# Mutating a minibinder against a bacterial NIPSNAP family protein

The target was a NIPSNAP family protein from bacteria.

Target sequence: MLIDIRIYQCKSGMREEFFELYEKYGRGPQTRILGKPYSFVKSIEDPNEFILMWSYEDLADREAKRALMWDDPDWQEYVKHSKALGAVVSQYNKLVETV

Starting binder sequence: SNANTVELRIRVVDLDKGKVSLDTVEVSKDISVDELISVLRSVAEKYGFSFDDEENLLFVLLIAEIVSEGRETYDDIYISDGGLLFD

Computed backbone of the complex, before any changes:
Amino acid sequence: MLIDIRIYQCKSGMREEFFELYEKYGRGPQTRILGKPYSFVKSIEDPNEFILMWSYEDLADREAKRALMWDDPDWQEYVKHSKALGAVVSQYNKLVETV
Amino acid sequence: SNANTVELRIRVVDLDKGKVSLDTVEVSKDISVDELISVLRSVAEKYGFSFDDEENLLFVLLIAEIVSEGRETYDDIYISDGGLLFD
Repeated sequence: MLIDIRIYQCKSGMREEFFELYEKYGRGPQTRILGKPYSFVKSIEDPNEFILMWSYEDLADREAKRALMWDDPDWQEYVKHSKALGAVVSQYNKLVETV
Repeated sequence: SNANTVELRIRVVDLDKGKVSLDTVEVSKDISVDELISVLRSVAEKYGFSFDDEENLLFVLLIAEIVSEGRETYDDIYISDGGLLFD
């Protein structure tokens, strides 16, 4: 099983405002296409950081599903709202496999 | 790519038209932050978009670190007008 561990940094004080926007516009289309997240967590030590993890069968499955996600009109609508809010200022990921 | 370069897969997103285009560039693993900004700006401008250096600097620093590790195909870069998109 492949896991995409995605770590996001938000502008100071905007993490929870981002969560509200994501819940309203992003979670629906993203979970319809990618399935249930492996995990969705917020950092205790950094109030401006959250982590979203997705599972895939392999790298090819990830590539195919992410391509479908970016072709989706509801996802693109979410991206417009997310860009306008400007809460997320960076992201980083690690691709890992279960042992 | 060769042993000292990585291929950046850059998705250029026209949110007004709902269009996603793929542009790929090959860069050195030793690319500087300033050189990486120039590459990303050049890609954005090719599609008629601007790139705001200050708003995107933190993420460009992270991309430069990823490039230095030789990771090219697993975390596609997304750009629209003004700079980088996050997903």

All structures and effects on binding described here were computed, not measured.

## L15K + I66V

L15K + I66V was predicted to bind worse than the starting design, which remained the baseline. The binder's loop residue Leu15 had rested against target Val79 and Lys80, with a backbone hydrogen bond to the latter, whereas lysine only grazed Gln76 and Lys80. In helix 2, the shorter Val66 lost isoleucine's contact with target Tyr92. Both mutations gave up nonpolar contact, so either could have been responsible.

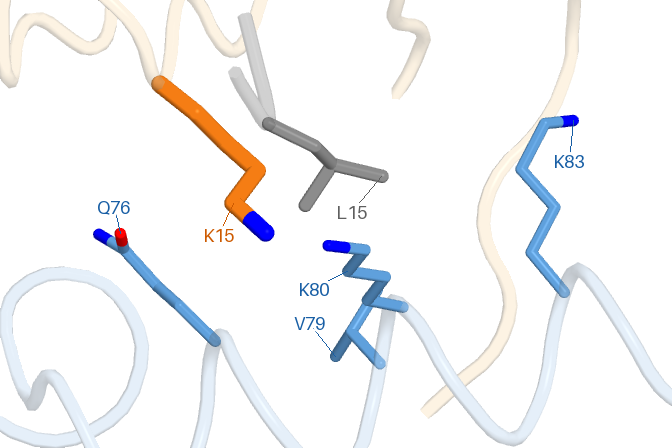
L15K beside target Gln76, Val79, Lys80 and Lys83, with the old side chain gray, the new one orange and target residues blue. In every panel, a dashed line is a polar contact in that particular model; the text counts only contacts that most of the models share.

## G18N + F59Y

Predicted binding was far weaker for G18N + F59Y. In the baseline, Gly18 in strand 2 had brushed target Gln76, and Phe59 in helix 2 had lain against target Ser90 and Gln91. The mutant could not be placed reliably on the target, leaving no trustworthy contacts to explain the drop.

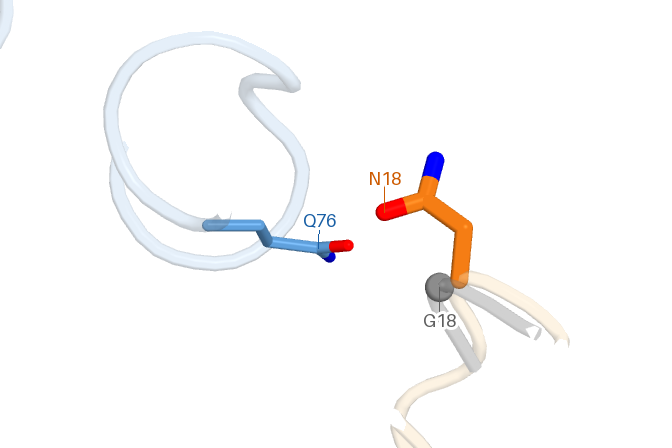
G18N near target Gln76, with the mutant laid onto the earlier design's pose.

## L58A + L62T

L58A + L62T ranked higher and became the baseline. In helix 2, Leu58 had touched target Ser90, while the new alanine sat against Val89. Thr62 kept leucine's contact with target Tyr92, and binder Phe59 gained a backbone-to-backbone hydrogen bond with target Val89. Smaller side chains may have let the helix settle against this target strand, though neither mutation was tested alone.

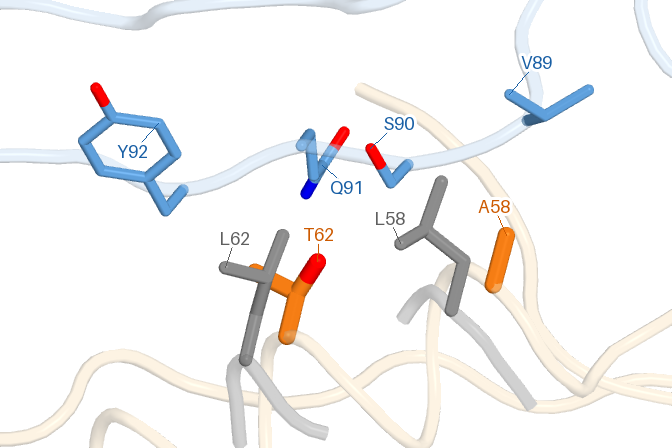
L58A and L62T with target Val89, Ser90, Gln91 and Tyr92.

## D87N

D87N was predicted to be tolerated, leaving the baseline unchanged. The binder's C-terminal Asp87 had formed salt bridges with target Arg6 and Arg66. Asparagine replaced these with hydrogen bonds and stayed against target Trp70, although some other hydrogen bonds disappeared, including the one to target Tyr8. A neutral polar side chain of similar size apparently served about as well as a charged one.

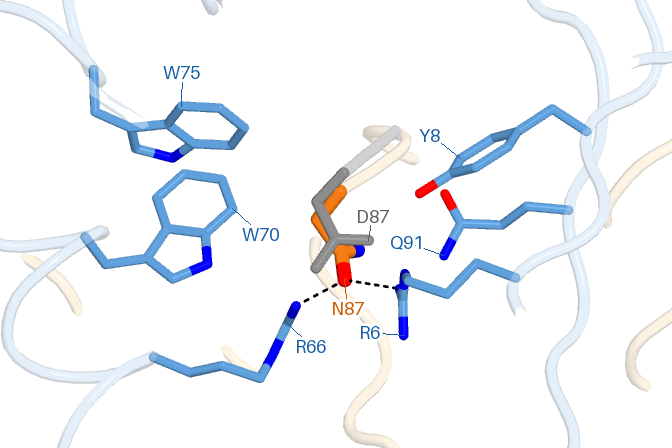
D87N among target Arg6, Tyr8, Arg66, Trp70, Trp75 and Gln91.

## R9Y + D87L

R9Y + D87L was predicted to be very damaging. Tyrosine in strand 1 lost Arg9's salt bridge to target Glu63 and found no lasting partner. Leu87 kept backbone hydrogen bonds to target Tyr8 and Gln91 and leaned on Trp70 and Trp75, but offered nothing polar to Arg6 or Arg66. Lost polar pairing at either site could have caused the decline.

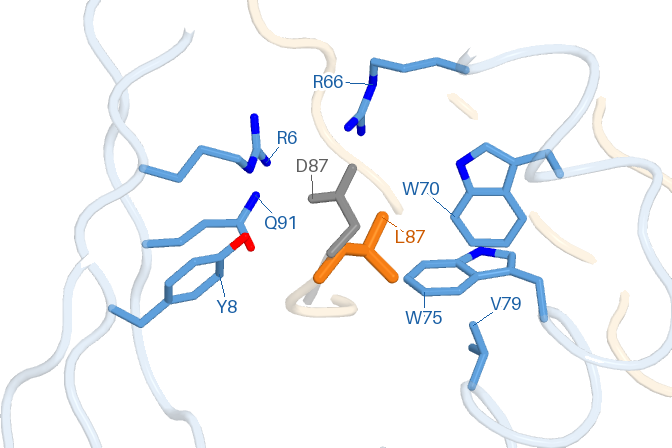
D87L with target Arg6, Tyr8, Arg66, Trp70, Trp75 and Gln91.

## G18N + I66R + T73V

G18N + I66R + T73V ranked level with the baseline and was not adopted. Asn18 touched target Gln76 but lost the backbone hydrogen bond that Gly18 now made to it. Arg66 on the binder exchanged a faint contact with target Tyr92 for a hydrogen bond to the Asn93 backbone. Loop position 73 engaged the target in neither form. A gain may have offset a loss.

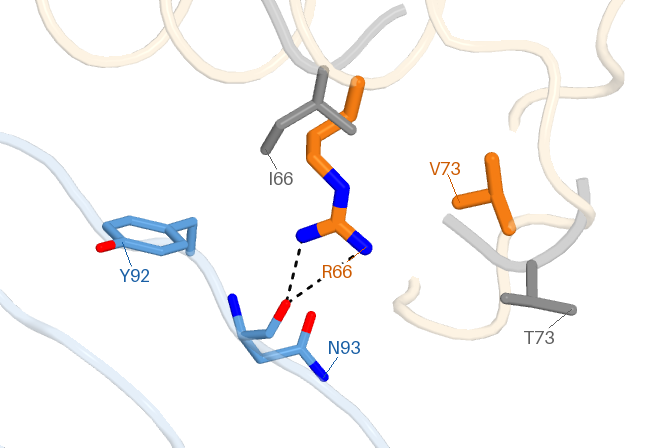
I66R and T73V near target Tyr92 and Asn93.

## D75S + D87S

Predicted binding hardly changed with D75S + D87S, so the baseline stayed. The binder's loop residue Asp75 had paired with target Arg6 and Arg62, while lying close to the like-charged Asp4. Serine dropped these contacts, but neighboring binder Asp76 took over the salt bridges, which probably cushioned the change. Ser87 retained the backbone hydrogen bonds and hydrogen-bonded to target Arg66, again suggesting that a small polar residue sufficed there.

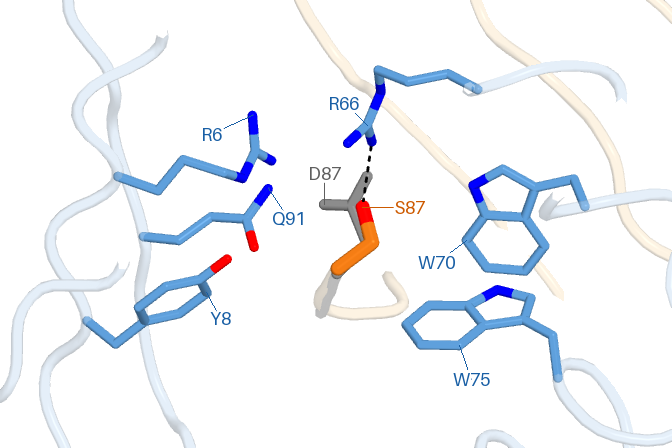
D87S surrounded by target Arg6, Tyr8, Arg66, Trp70, Trp75 and Gln91.

## L15F + Y78W + D87Y

L15F + Y78W + D87Y ranked far lower. Phe15 still covered target Val79 and Lys80 but lost leucine's backbone hydrogen bond. In strand 3, tryptophan kept binder Tyr78's contact with target Trp70 without its hydrogen bond. Tyr87 reached target Trp75, Tyr78, Val79 and Ser82, giving up the salt bridges and the bonds to Tyr8 and Gln91. The extra aromatic surface seemingly failed to repay the polar losses, though no single mutation could be blamed.

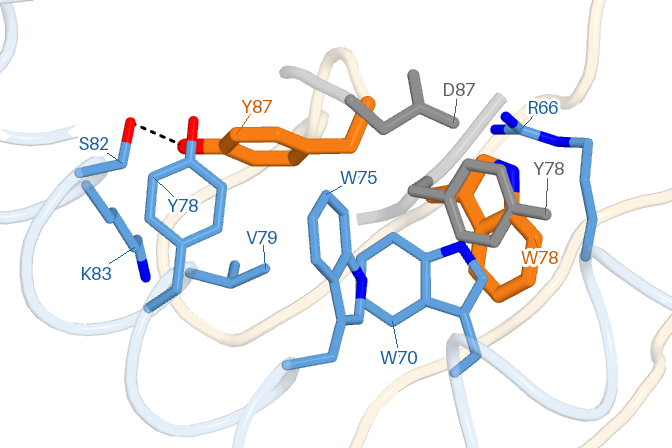
D87Y and Y78W with target Arg66, Trp70, Trp75, Tyr78, Val79 and Ser82.

## L84I

L84I was predicted to bind better and was carried forward. Neither leucine nor isoleucine at this loop position made a persistent contact with the target, so the contacts did not explain the gain. Conceivably, the β-branched side chain helped shape the loop carrying binder residues 85 to 87.

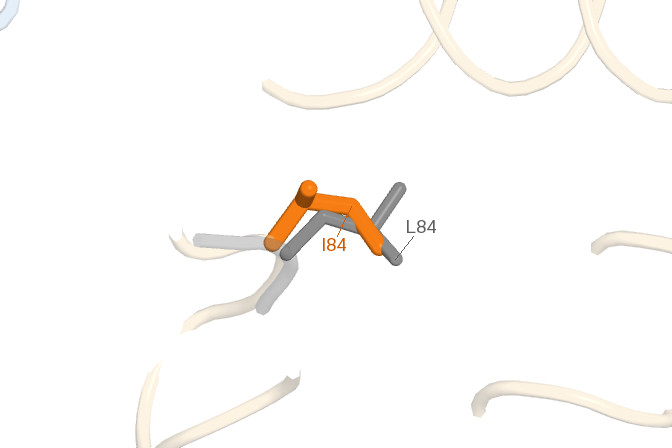
L84I, with no target residue near enough to be drawn.

## Y78N

Y78N was predicted to bind far worse than the new baseline. Binder Tyr78 had both lain against target Trp70 and hydrogen-bonded to it, and the short asparagine did neither. The binder shifted, pulling its Val13 off Trp70 and its Ala58 off target Val89. As a lone mutation, this suggested that tyrosine's ring and reach helped hold the whole binder in position.

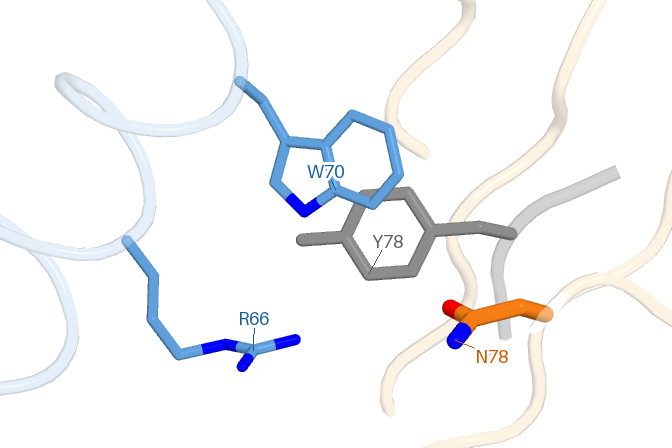
Y78N next to target Arg66 and Trp70.

## L85F

L85F also ranked far lower. Phenylalanine in this loop touched the same target residues as Leu85, namely Trp70, Val79 and Lys83. Farther away, however, binder Ala58 lost target Val89, and Thr62 lost Tyr92 and the hydrogen bond it now made to Ser90. The larger ring may have fitted the site only by displacing helix 2.

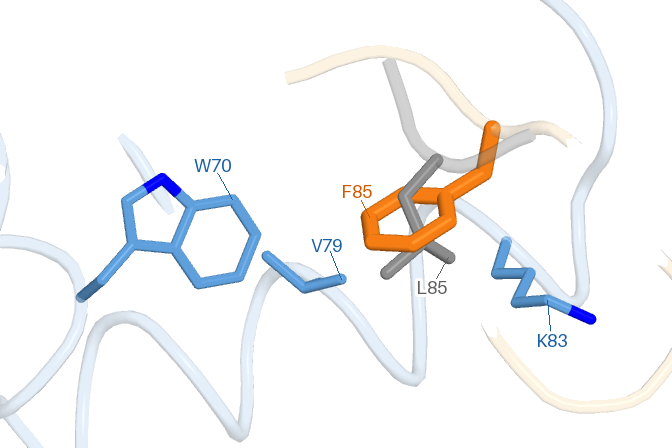
L85F against target Trp70, Val79 and Lys83.

## S21E + S32T + F59Y

S21E + S32T + F59Y was predicted to be neutral and was not kept. Position 21 in strand 2 and loop position 32 had no stable target contacts before or after. Tyr59 preserved phenylalanine's contact with target Ser90 and added Gln91. Tyrosine could therefore be accommodated in this background, despite the result for G18N + F59Y.

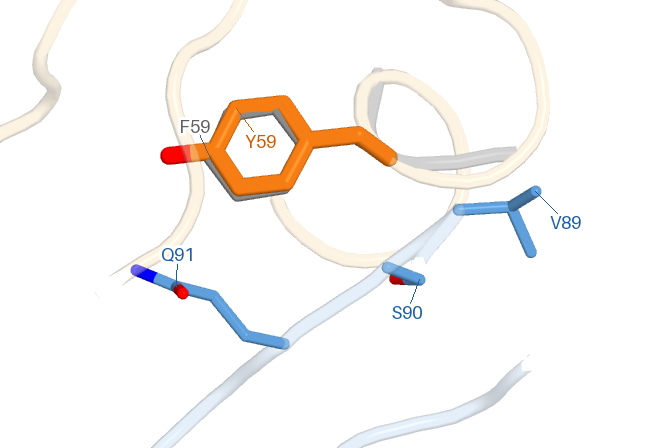
F59Y alongside target Val89, Ser90 and Gln91.

## G18N

On its own, G18N weakened predicted binding. Asparagine again touched target Gln76 without glycine's backbone hydrogen bond, and binder Tyr74 lost its contacts with target Arg62 and Leu95. Glycine may have permitted a backbone geometry suited to Gln76. The cost appeared to depend on context, since G18N + I66R + T73V had held level.

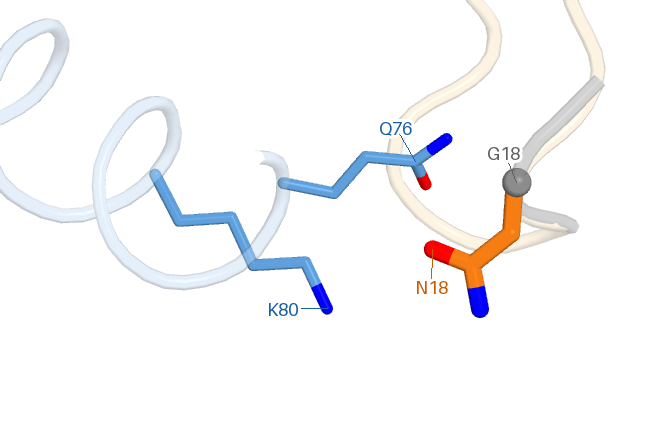
G18N near target Gln76 and Lys80.

## D75V + L85G + D87M

D75V + L85G + D87M was predicted to be severely damaging. Val75 lost the salt bridges to target Arg6 and Arg62 and only skimmed Asn93. Gly85 vacated the patch formed by target Trp70, Val79 and Lys83. Met87 lay among target Trp70, Trp75, Tyr78 and Val79, but surrendered aspartate's salt bridges. Since D75S + D87S had been tolerated, the missing leucine and the nonpolar replacements were likelier causes than charge loss alone.

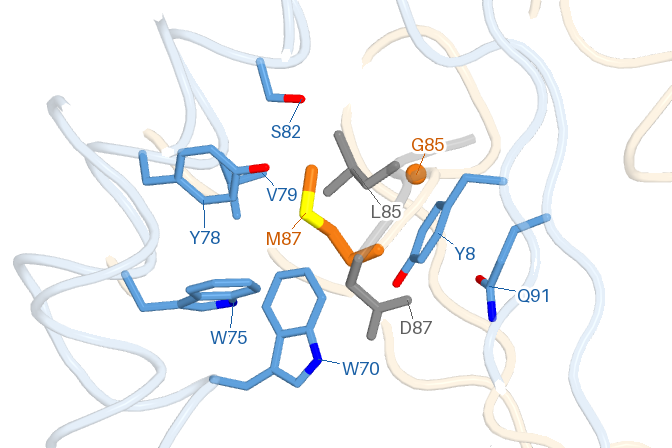
D87M and L85G with target Tyr8, Trp70, Trp75, Tyr78, Val79 and Gln91.

## A58I + Y78F + L85A

Predicted binding fell sharply with A58I + Y78F + L85A. The binder moved, and Ile58 met target Trp70 and Lys83 where alanine had touched Val89. Phe78, lacking tyrosine's hydroxyl, and Ala85, lacking leucine's reach, both lost hold of the target. The shift resembled that of Y78N, hinting that a ring alone was insufficient at position 78, but the other mutations could equally have driven it.

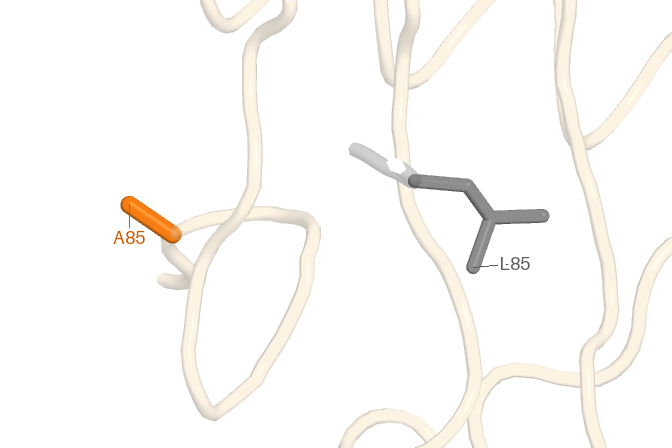
L85A with the old binder laid onto the new pose and no target residue close enough to draw.

## G18A + D75Y + F86Y

G18A + D75Y + F86Y ranked lower. Like asparagine, Ala18 lost the backbone hydrogen bond to target Gln76. Tyr75 traded its position's salt bridges for a hydrogen bond to the target Gln91 backbone. Loop residue Phe86 had lain along target Val88 to Gln91, whereas tyrosine left Val89 and Ser90, touched Phe18 and hydrogen-bonded to Ser82. Any of these changes could have contributed.

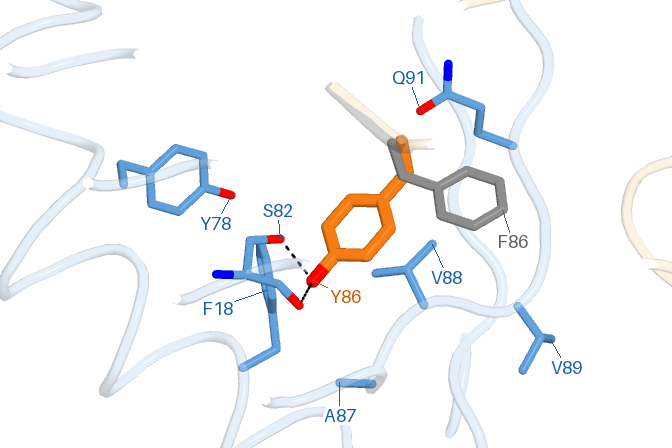
F86Y among target Phe18, Ser82, Val88, Val89 and Gln91.

## A58E + T62N

A58E + T62N was predicted to bind worse. Glu58 touched target Ser90 instead of Val89, much as the original leucine had. Asn62 kept threonine's hydrogen bond to Ser90 but lost the contact with target Tyr92. This face of helix 2 seemed to favor compact side chains with some nonpolar surface, such as the methyl groups of alanine and threonine.

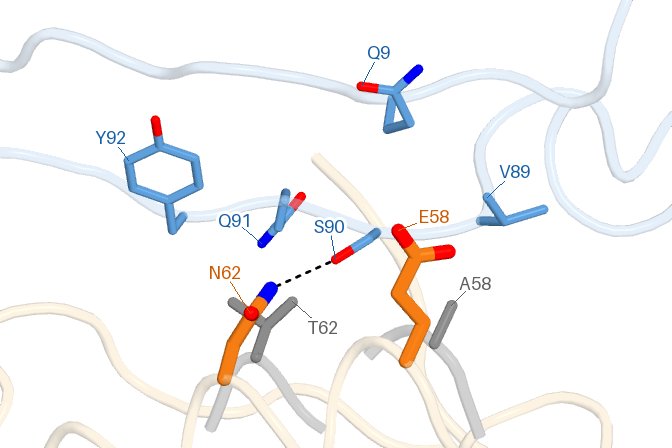
T62N and A58E with target Val89, Ser90, Gln91 and Tyr92.

## D30E + V67L + T73L

D30E + V67L + T73L was predicted to be advantageous and became the baseline. Loop positions 30 and 73 and helix 2 position 67 made no sustained target contact before or after. Elsewhere, binder Ile66 settled against target Tyr92, Tyr74 switched its backbone hydrogen bond from target Arg62 to Asn93, and Asp87 gained a hydrogen bond to target Trp70. The benefit was presumably indirect and could not be assigned to one mutation.

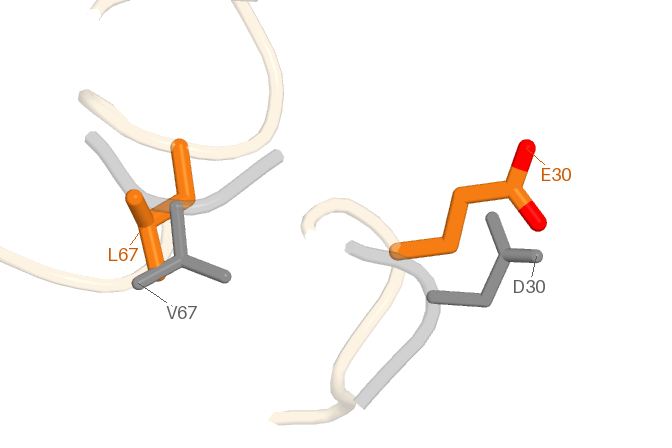
D30E and V67L, with no target residue close enough to be shown.

## What the predictions favored

The best design combined D30E + L58A + L62T + V67L + T73L + L84I. It ranked far higher than the start, and its interface was predicted with confidence.

Final binder sequence: SNANTVELRIRVVDLDKGKVSLDTVEVSKEISVDELISVLRSVAEKYGFSFDDEENLAFVLTIAEILSEGRELYDDIYISDGGILFD

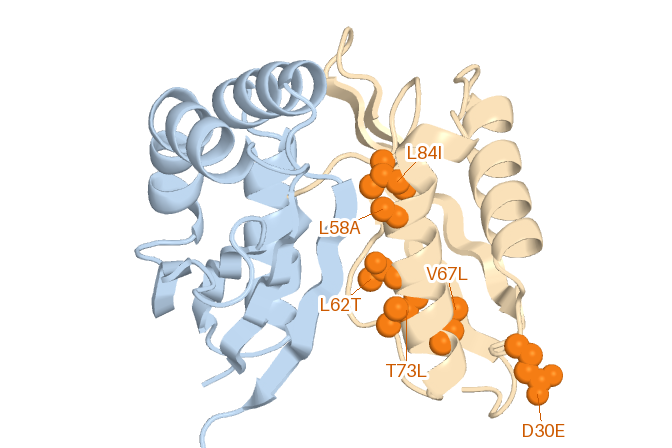
The final complex, with the target pale blue, the binder pale orange and side chains that differ from the start as orange spheres.

Around target Trp70, the predictions favored binder Tyr78, supplying a ring and a hydrogen bond, and Leu85, spanning Trp70, Val79 and Lys83. These had the clearest evidence, since Y78N and L85F each greatly weakened predicted binding alone. Gly18 was preferred beside target Gln76. Binder Val13, Leu15 and Phe86 added nonpolar contact, and Arg9 and Arg11 paired with target Glu63, but none of these was tested in isolation.

Along target Val89 to Tyr92, the predictions favored the compact binder pair Ala58 and Thr62. Near target Arg6 and Arg66, position 87 suited a small polar residue, with aspartate, asparagine and serine all accommodated. Binder Asp75 supplied salt bridges but appeared replaceable when Asp76 could step in.

The predictions argued against losing the tyrosine at 78, resizing Leu85, enlarging residue 58 or putting a bulky or nonpolar residue at 87, although much of that evidence came from combined mutations. They also favored exploring conservative changes just outside the contact surface, as L84I showed.